# Recognizing a tryptophan on an SgcJ/EcaC family oxidoreductase

A tryptophan in a helix offered its broad aromatic ring at this site on an SgcJ/EcaC family oxidoreductase from Actinomycetes. The binder was a 71-residue minibinder. All structures and binding outcomes described here came from computation rather than experiment.

Target sequence: MNDTVENFLARITQAWNNADAAAYAREFTEDATYVIFLGDALRGREEIERTHHDVLTKWQRGTKLVVEPVAVTELDRDVATVLTVGGIGADEPIEHDKFQTFTLVRRDGRWRCAAFQNTEMSDRAKRMSHS

Starting binder: NRLREFLRRARRLFRRARRLARDFIDEVREIRRNAKSPADAAREIRISFLFMFEGFRFNRRRLRRLIREYL

Computed backbone of the complex, before any changes:
Amino acid sequence: MNDTVENFLARITQAWNNADAAAYAREFTEDATYVIFLGDALRGREEIERTHHDVLTKWQRGTKLVVEPVAVTELDRDVATVLTVGGIGADEPIEHDKFQTFTLVRRDGRWRCAAFQNTEMSDRAKRMSHS
Amino acid sequence: NRLREFLRRARRLFRRARRLARDFIDEVREIRRNAKSPADAAREIRISFLFMFEGFRFNRRRLRRLIREYL
Repeated sequence: MNDTVENFLARITQAWNNADAAAYAREFTEDATYVIFLGDALRGREEIERTHHDVLTKWQRGTKLVVEPVAVTELDRDVATVLTVGGIGADEPIEHDKFQTFTLVRRDGRWRCAAFQNTEMSDRAKRMSHS
Repeated sequence: NRLREFLRRARRLFRRARRLARDFIDEVREIRRNAKSPADAAREIRISFLFMFEGFRFNRRRLRRLIREYL
């Protein structure tokens, strides 16, 4: 209906910046897959929520998330892929040192992520992105 | 004075690193109490370590920037 990919990206960013793991996890489908940039994976909304509770309150407490769209590809009316660049940090400027791919589905008028991949940029890519 | 500000900011970064380590130790204890099996505990500890390690990397980058700005 009226939900957009931009609205989805804003909601996950706001959830992170508010340290709200439940709100963050709600943006994923119940059986979503979530690949951590260090090569491990989470399975399902419940695990995403539980893990991100600790991330947002302990491991990466006080950080802000920045996610900038690079490409949006609509595969179908209610299916899209999104490539973003971004990162986390507590001090400005926040380094954009990772690429993310989101596989989004829209159900009941709301975009949610069914599969997420986070990948750290190579040293060469980081140097080129700082210009 | 530049030195006083540098030391103040460096101490804050050191305190953050100490908190991360303490929180990780506490997390390992909690995981061992609650896990259904040794394999589940190991997986949960590994995932927690990876996120904690990223927190240390972030803190290290901030320290590097602080040193560069001071010099």

The binder's first helix met that tryptophan, W59, with L20, D23, F24 and E27. Its second helix added F51 and M52 and crossed neighboring strands and loops, pairing charges along the way. Each variant was built on the best design so far and ranked against it.

## S48T

Binder S48, in the second helix, only grazed target W59. Threonine left the ranking about the same. Its extra methyl reached the ring, and contacts shifted around binder F58, without net benefit. The swap was dropped.

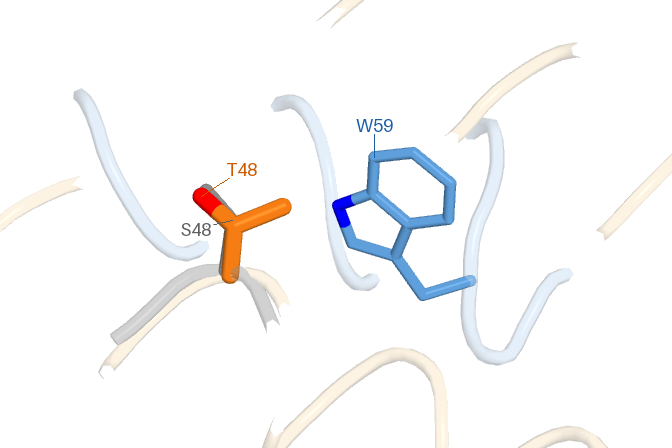
S48T beside target W59, with the old side chain gray, the new one orange and target residues blue. Only one of the repeated predictions is pictured each time, with dashes for its possible hydrogen bonds; some don't hold up in repeat predictions, and the text doesn't count them.

## R19E

In the first helix, binder R19 lay near the like charge of target R61. The glutamate variant ranked higher and became the best design so far. E19 formed a salt bridge with R61, probably turning repulsion into attraction. Binder R16 also gained a hydrogen bond to the backbone of target K58, though it now approached R61.

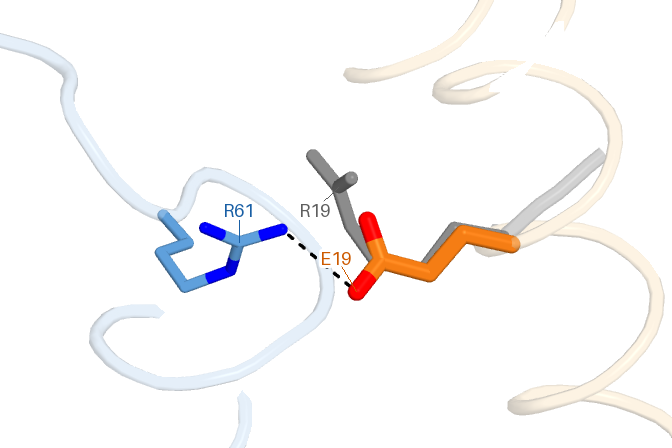
R19E with target R61.

## L20Y/D23N

Binder L20 and D23 both rested against target W59. This variant ranked far lower, and its placement on the target was uncertain. Tyrosine may have crowded the tryptophan, but the two swaps could not be separated.

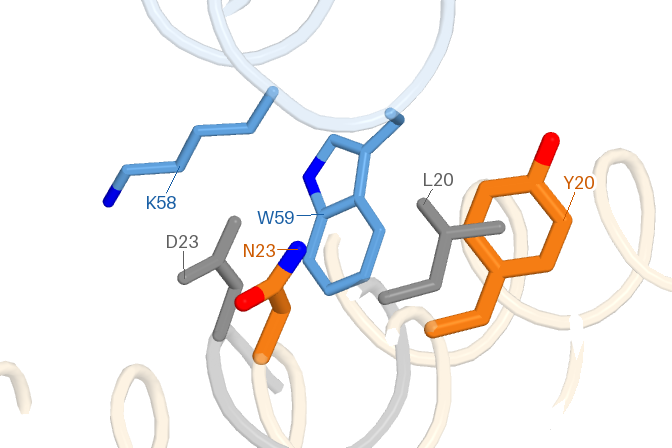
L20Y/D23N with target K58 and W59.

## D23F

Here binder D23, which touched target W59, was changed alone. The ranking barely moved, and aspartate stayed. F23 contacted both K58 and W59 on the target, but losses elsewhere, including binder E27's contact with W59, may have offset the added packing.

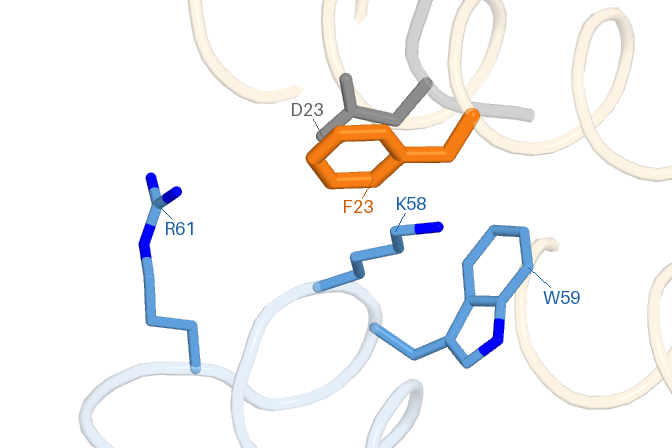
D23F with target K58, W59 and R61.

## S48V/L50F

In the second helix, S48 brushed target W59, while L50 lay against target I36, L38 and D40. The pair ranked lower. V48 reached W59 and F50 met I36 and F37, but the binder shifted, losing the E19 salt bridge and R16 hydrogen bond. The added bulk may have pushed it out of position.

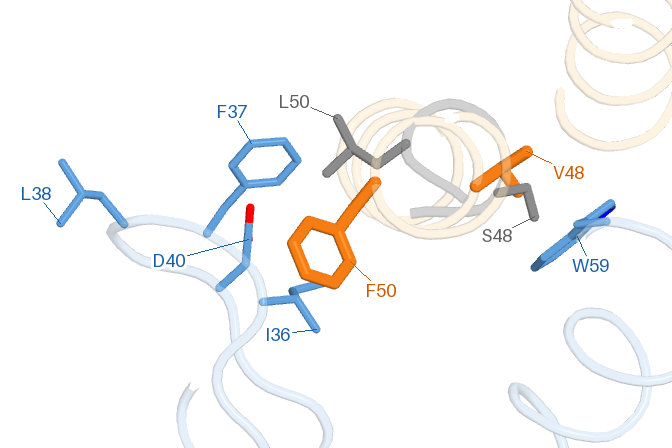
S48V/L50F with target I36, F37, L38, D40 and W59.

## R16N/F51Q

Binder R16 hydrogen-bonded to the target's K58 backbone. Binder F51 nestled among target I36, T51, V55 and W59, with a backbone hydrogen bond to Q60. The variant ranked lower and yielded no reliable model of the complex. Losing the aromatic ring from a largely nonpolar patch was a plausible cause, though R16N could have contributed.

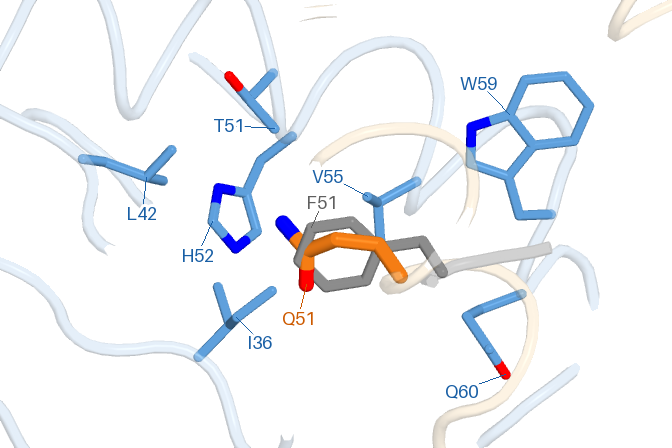
F51Q with target residues including I36, T51, V55, W59 and Q60.

## R43Y

Binder R43, in the second helix, made a salt bridge with target E47 and a hydrogen bond to the backbone of A41. Tyrosine ranked far lower, leaving the binding arrangement unresolved. A neutral ring probably could not replace arginine's combination of charge and hydrogen-bond donors.

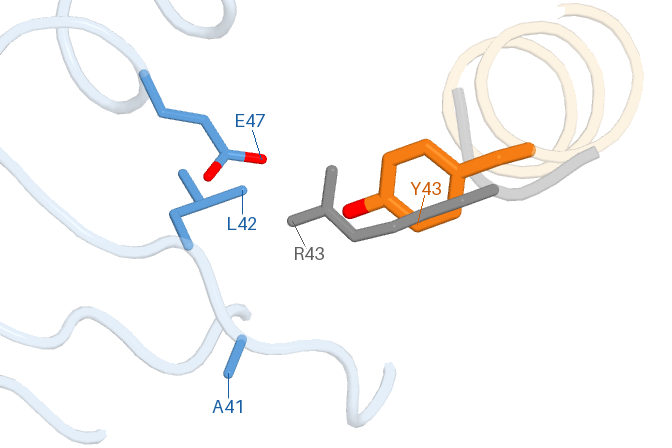
R43Y with target A41, L42 and E47.

## L20W/E44D

Binder L20 touched target W59, whereas binder E44 had no lasting partner on the target. Together the swaps ranked lower, and no dependable placement emerged. As with L20Y/D23N, a large ring at position 20 was the natural suspect, but again it was not tested alone.

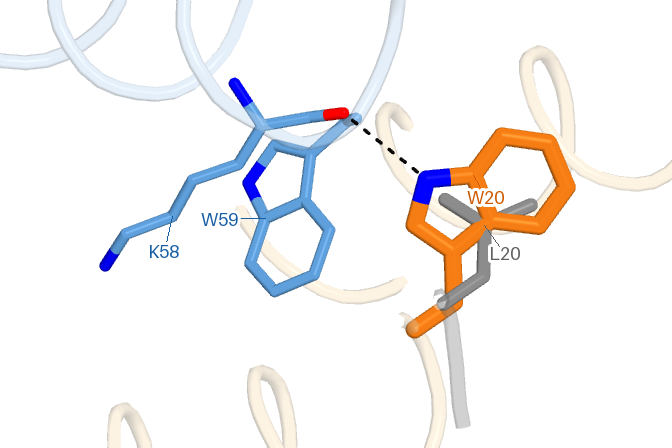
L20W with target K58 and W59.

## M52F/F58V

Along the second helix, M52 contacted target W59, and F58 lay on the target's loop at G89 and A90. This variant ranked far higher, and both swaps were carried forward. F52 retained the W59 contact, V58 settled against target I88, and binder I47 and E54 gained contacts with target I36 and Q60, respectively. Aromatic packing on the tryptophan, a smaller residue by the loop, or both may have seated the helix better.

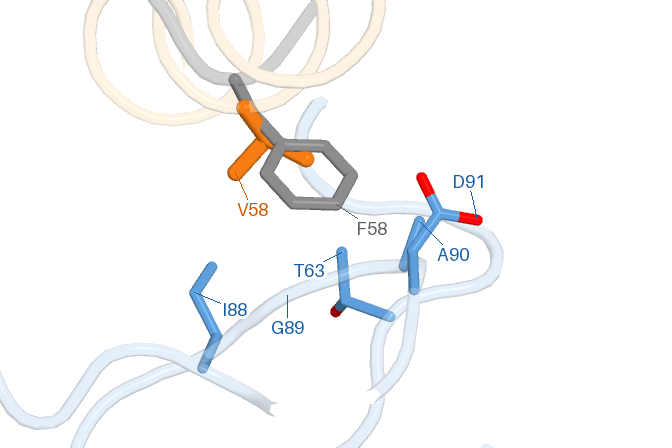
F58V with target T63, I88, G89, A90 and D91.

## R62Q

Binder R62 lay against target A90 and D91, forming a salt bridge with the latter. Glutamine ranked about level and was not kept. It still touched A90, while binder R65 paired with D91, perhaps compensating for the lost bridge.

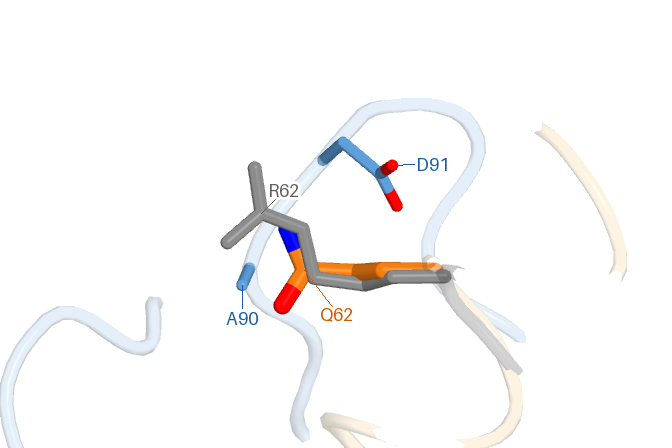
R62Q with target A90 and D91.

## F52Y

Binder F52 sat against target W59. With tyrosine, the design ranked far lower and could not be placed with confidence. Only a hydroxyl had been added, suggesting that this spot, which had accommodated methionine and phenylalanine, lacked room or a partner for a polar tip.

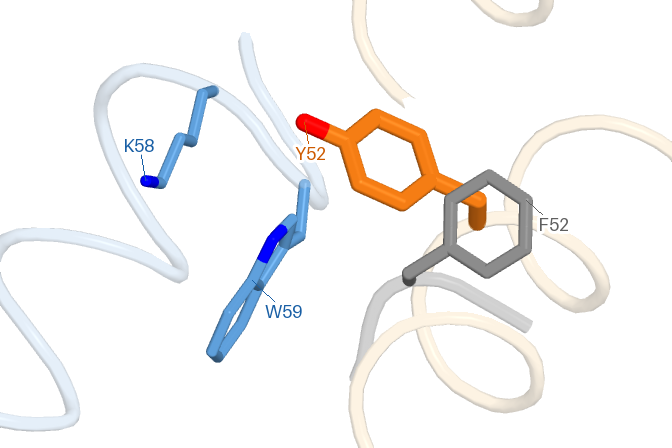
F52Y with target K58 and W59.

## E54P

In the middle of the second helix, E54 touched target F37, Q60 and I88 and formed a salt bridge with K98, despite the nearby negative D97. Proline ranked far lower, with no trustworthy arrangement of the two chains. It removed the charge and, lacking a backbone NH, probably disrupted the helix.

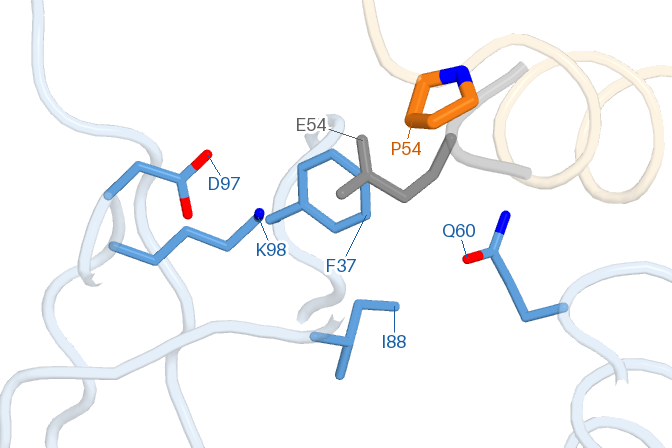
E54P with target F37, Q60, I88, D97 and K98.

## R43V/F51Q

Binder R43 held target E47 and the A41 backbone, while binder F51 covered target I36, T51, V55 and W59. The combination ranked far lower. V43 made no persistent contact. Q51 kept V55 and W59 and added a hydrogen bond to target Q60, but lost I36 and T51. The new bond apparently could not repay the losses at the two positions.

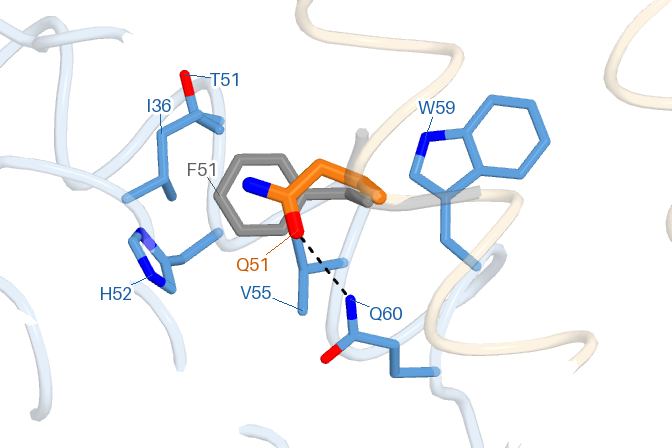
F51Q with target residues including I36, T51, V55, W59 and Q60.

## R60A

Binder R60, in the second helix, had no regular contact with the target. Alanine ranked higher, giving a new best design so far. It made no steady contact either, so the interface did not explain the gain. Alanine's preference for helices, or less crowding of positive charge on this arginine-rich binder, may have helped.

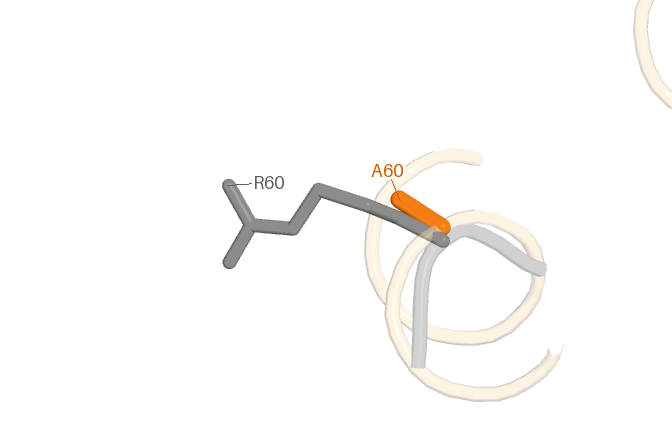
R60A, with no target residue close enough to be drawn.

## E44R/S48T

Binder E44 had no stable target contact, and S48 just skimmed target W59. The ranking was essentially unchanged, and neither swap was retained. R44 found no partner, while T48 again reached W59 to no evident advantage.

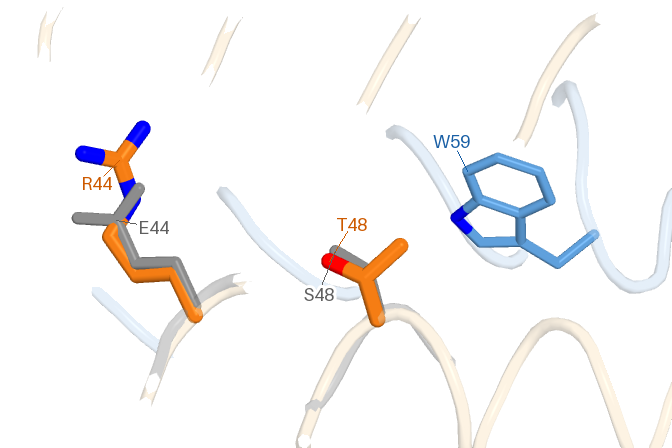
E44R/S48T with target W59.

## L20I

Binder L20, resting on target W59, was exchanged for its isomer. The variant ranked lower. I20 still touched W59, but binder D23 no longer did, and a few new contacts appeared along the second helix. Branching nearer the backbone may have spoiled the fit, suggesting that shape mattered here as well as hydrophobicity.

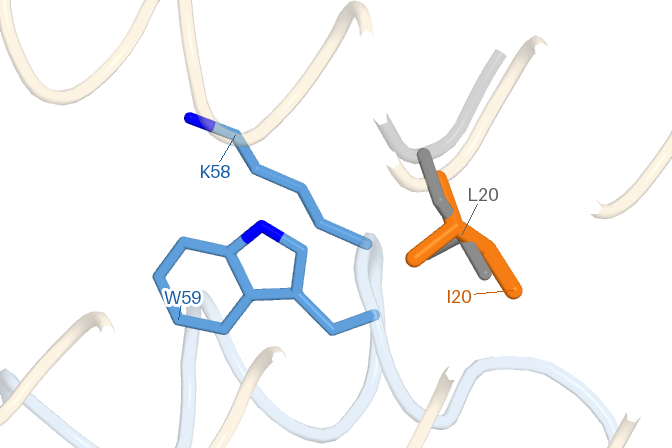
L20I with target K58 and W59.

## E54F

Binder E54 contacted target F37 and Q60 and paired with K98, close to D97. Phenylalanine ranked far lower. The ring touched F37, Q60, I88 and K98, but the salt bridge vanished, as did the contacts of binder I47 with target I36 and binder V58 with target I88. Like the proline result, this suggested a need for the negative charge, although bulk may also have hurt.

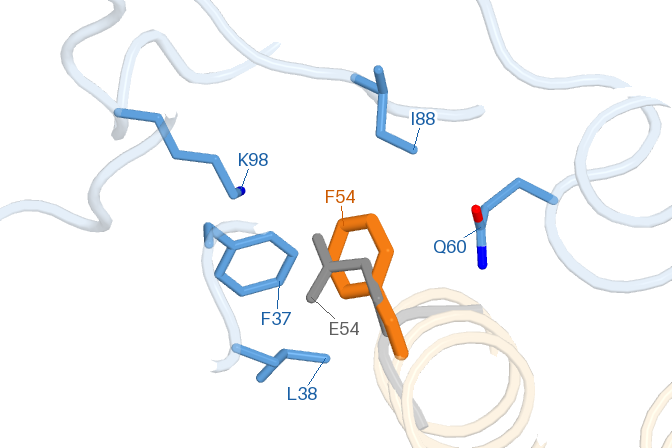
E54F with target F37, L38, Q60, I88 and K98.

## R43M

Binder R43, the partner of target E47 and the A41 backbone, became methionine, which is long and flexible but neutral. The design ranked lower. M43 held no consistent contact, and binder I47 lost target I36. In line with the tyrosine and valine variants, arginine's charged tip appeared to be what counted.

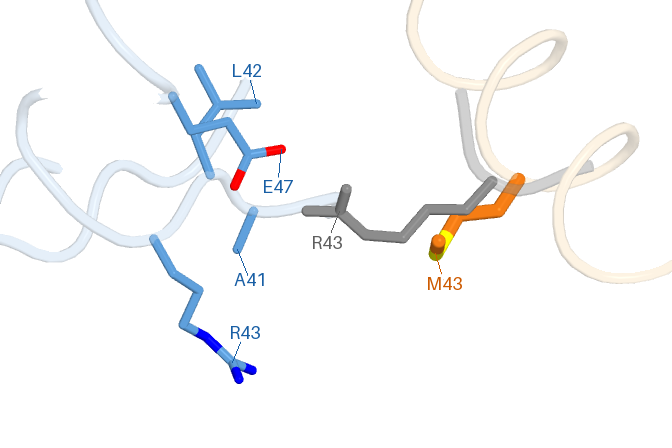
R43M with target A41, L42, R43 and E47.

## D40E

The binder's D40, in the second helix, made no sustained contact with the target. Glutamate ranked much the same and was not adopted. It too found no partner, and a distant new salt bridge between binder R61 and target D97 brought no clear gain.

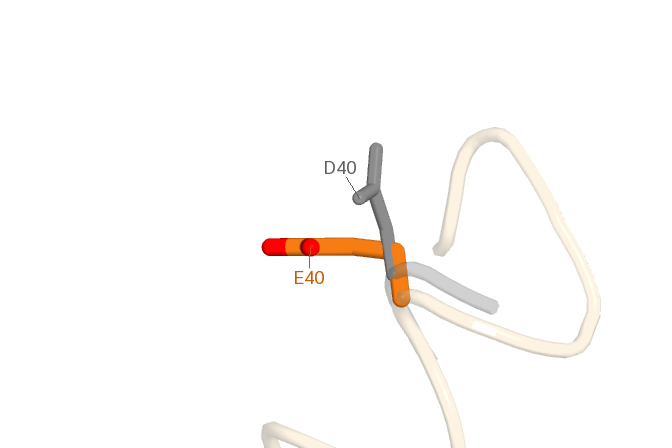
D40E, with no target residue near enough to be drawn.

## The final design

The best design overall carried R19E/M52F/F58V/R60A. It ranked far higher than the start, and its interface was predicted with confidence.

Final binder: NRLREFLRRARRLFRRARELARDFIDEVREIRRNAKSPADAAREIRISFLFFFEGFRVNARRLRRLIREYL

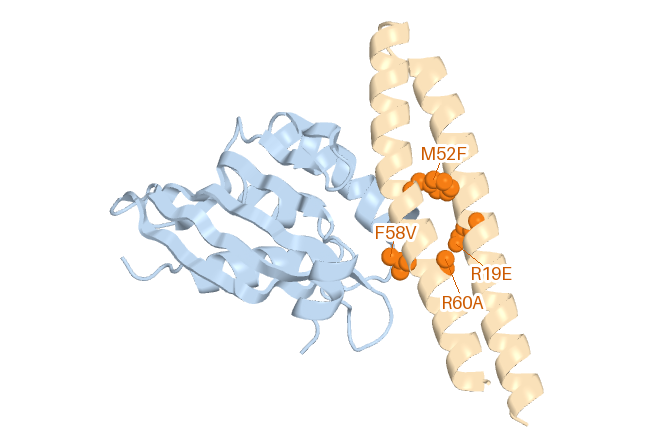
The final complex, with the target pale blue, the binder pale orange and side chains that differ from the start as orange spheres.

## What the target wants from a binder

The predictions favored a close-fitting, largely nonpolar surround for target W59, built on binder L20, F24, F51 and F52. Leucine was preferred at position 20. Phenylalanine at 52 was favored together with valine at 58, which met target I88. Binder F51, I47 and L50 covered the patch around target I36, although F51 was only ever changed alongside another residue.

Around this core, the predictions favored complementary charges: binder E19 for target R61, binder R43 for target E47 and the A41 backbone, and binder E54 for target K98. Alanine was preferred at binder position 60, outside the interface, while the swaps tried at 23, 40, 44, 48 and 62 offered no clear benefit.

The computed results argued against neutral residues at 43, proline or phenylalanine at 54, tyrosine at 52 and isoleucine at 20. Less certainly, they discouraged large rings at 20 or 50 and glutamine at 51. Extra packing alone was not enough, least of all when it cost one of the three favored salt bridges.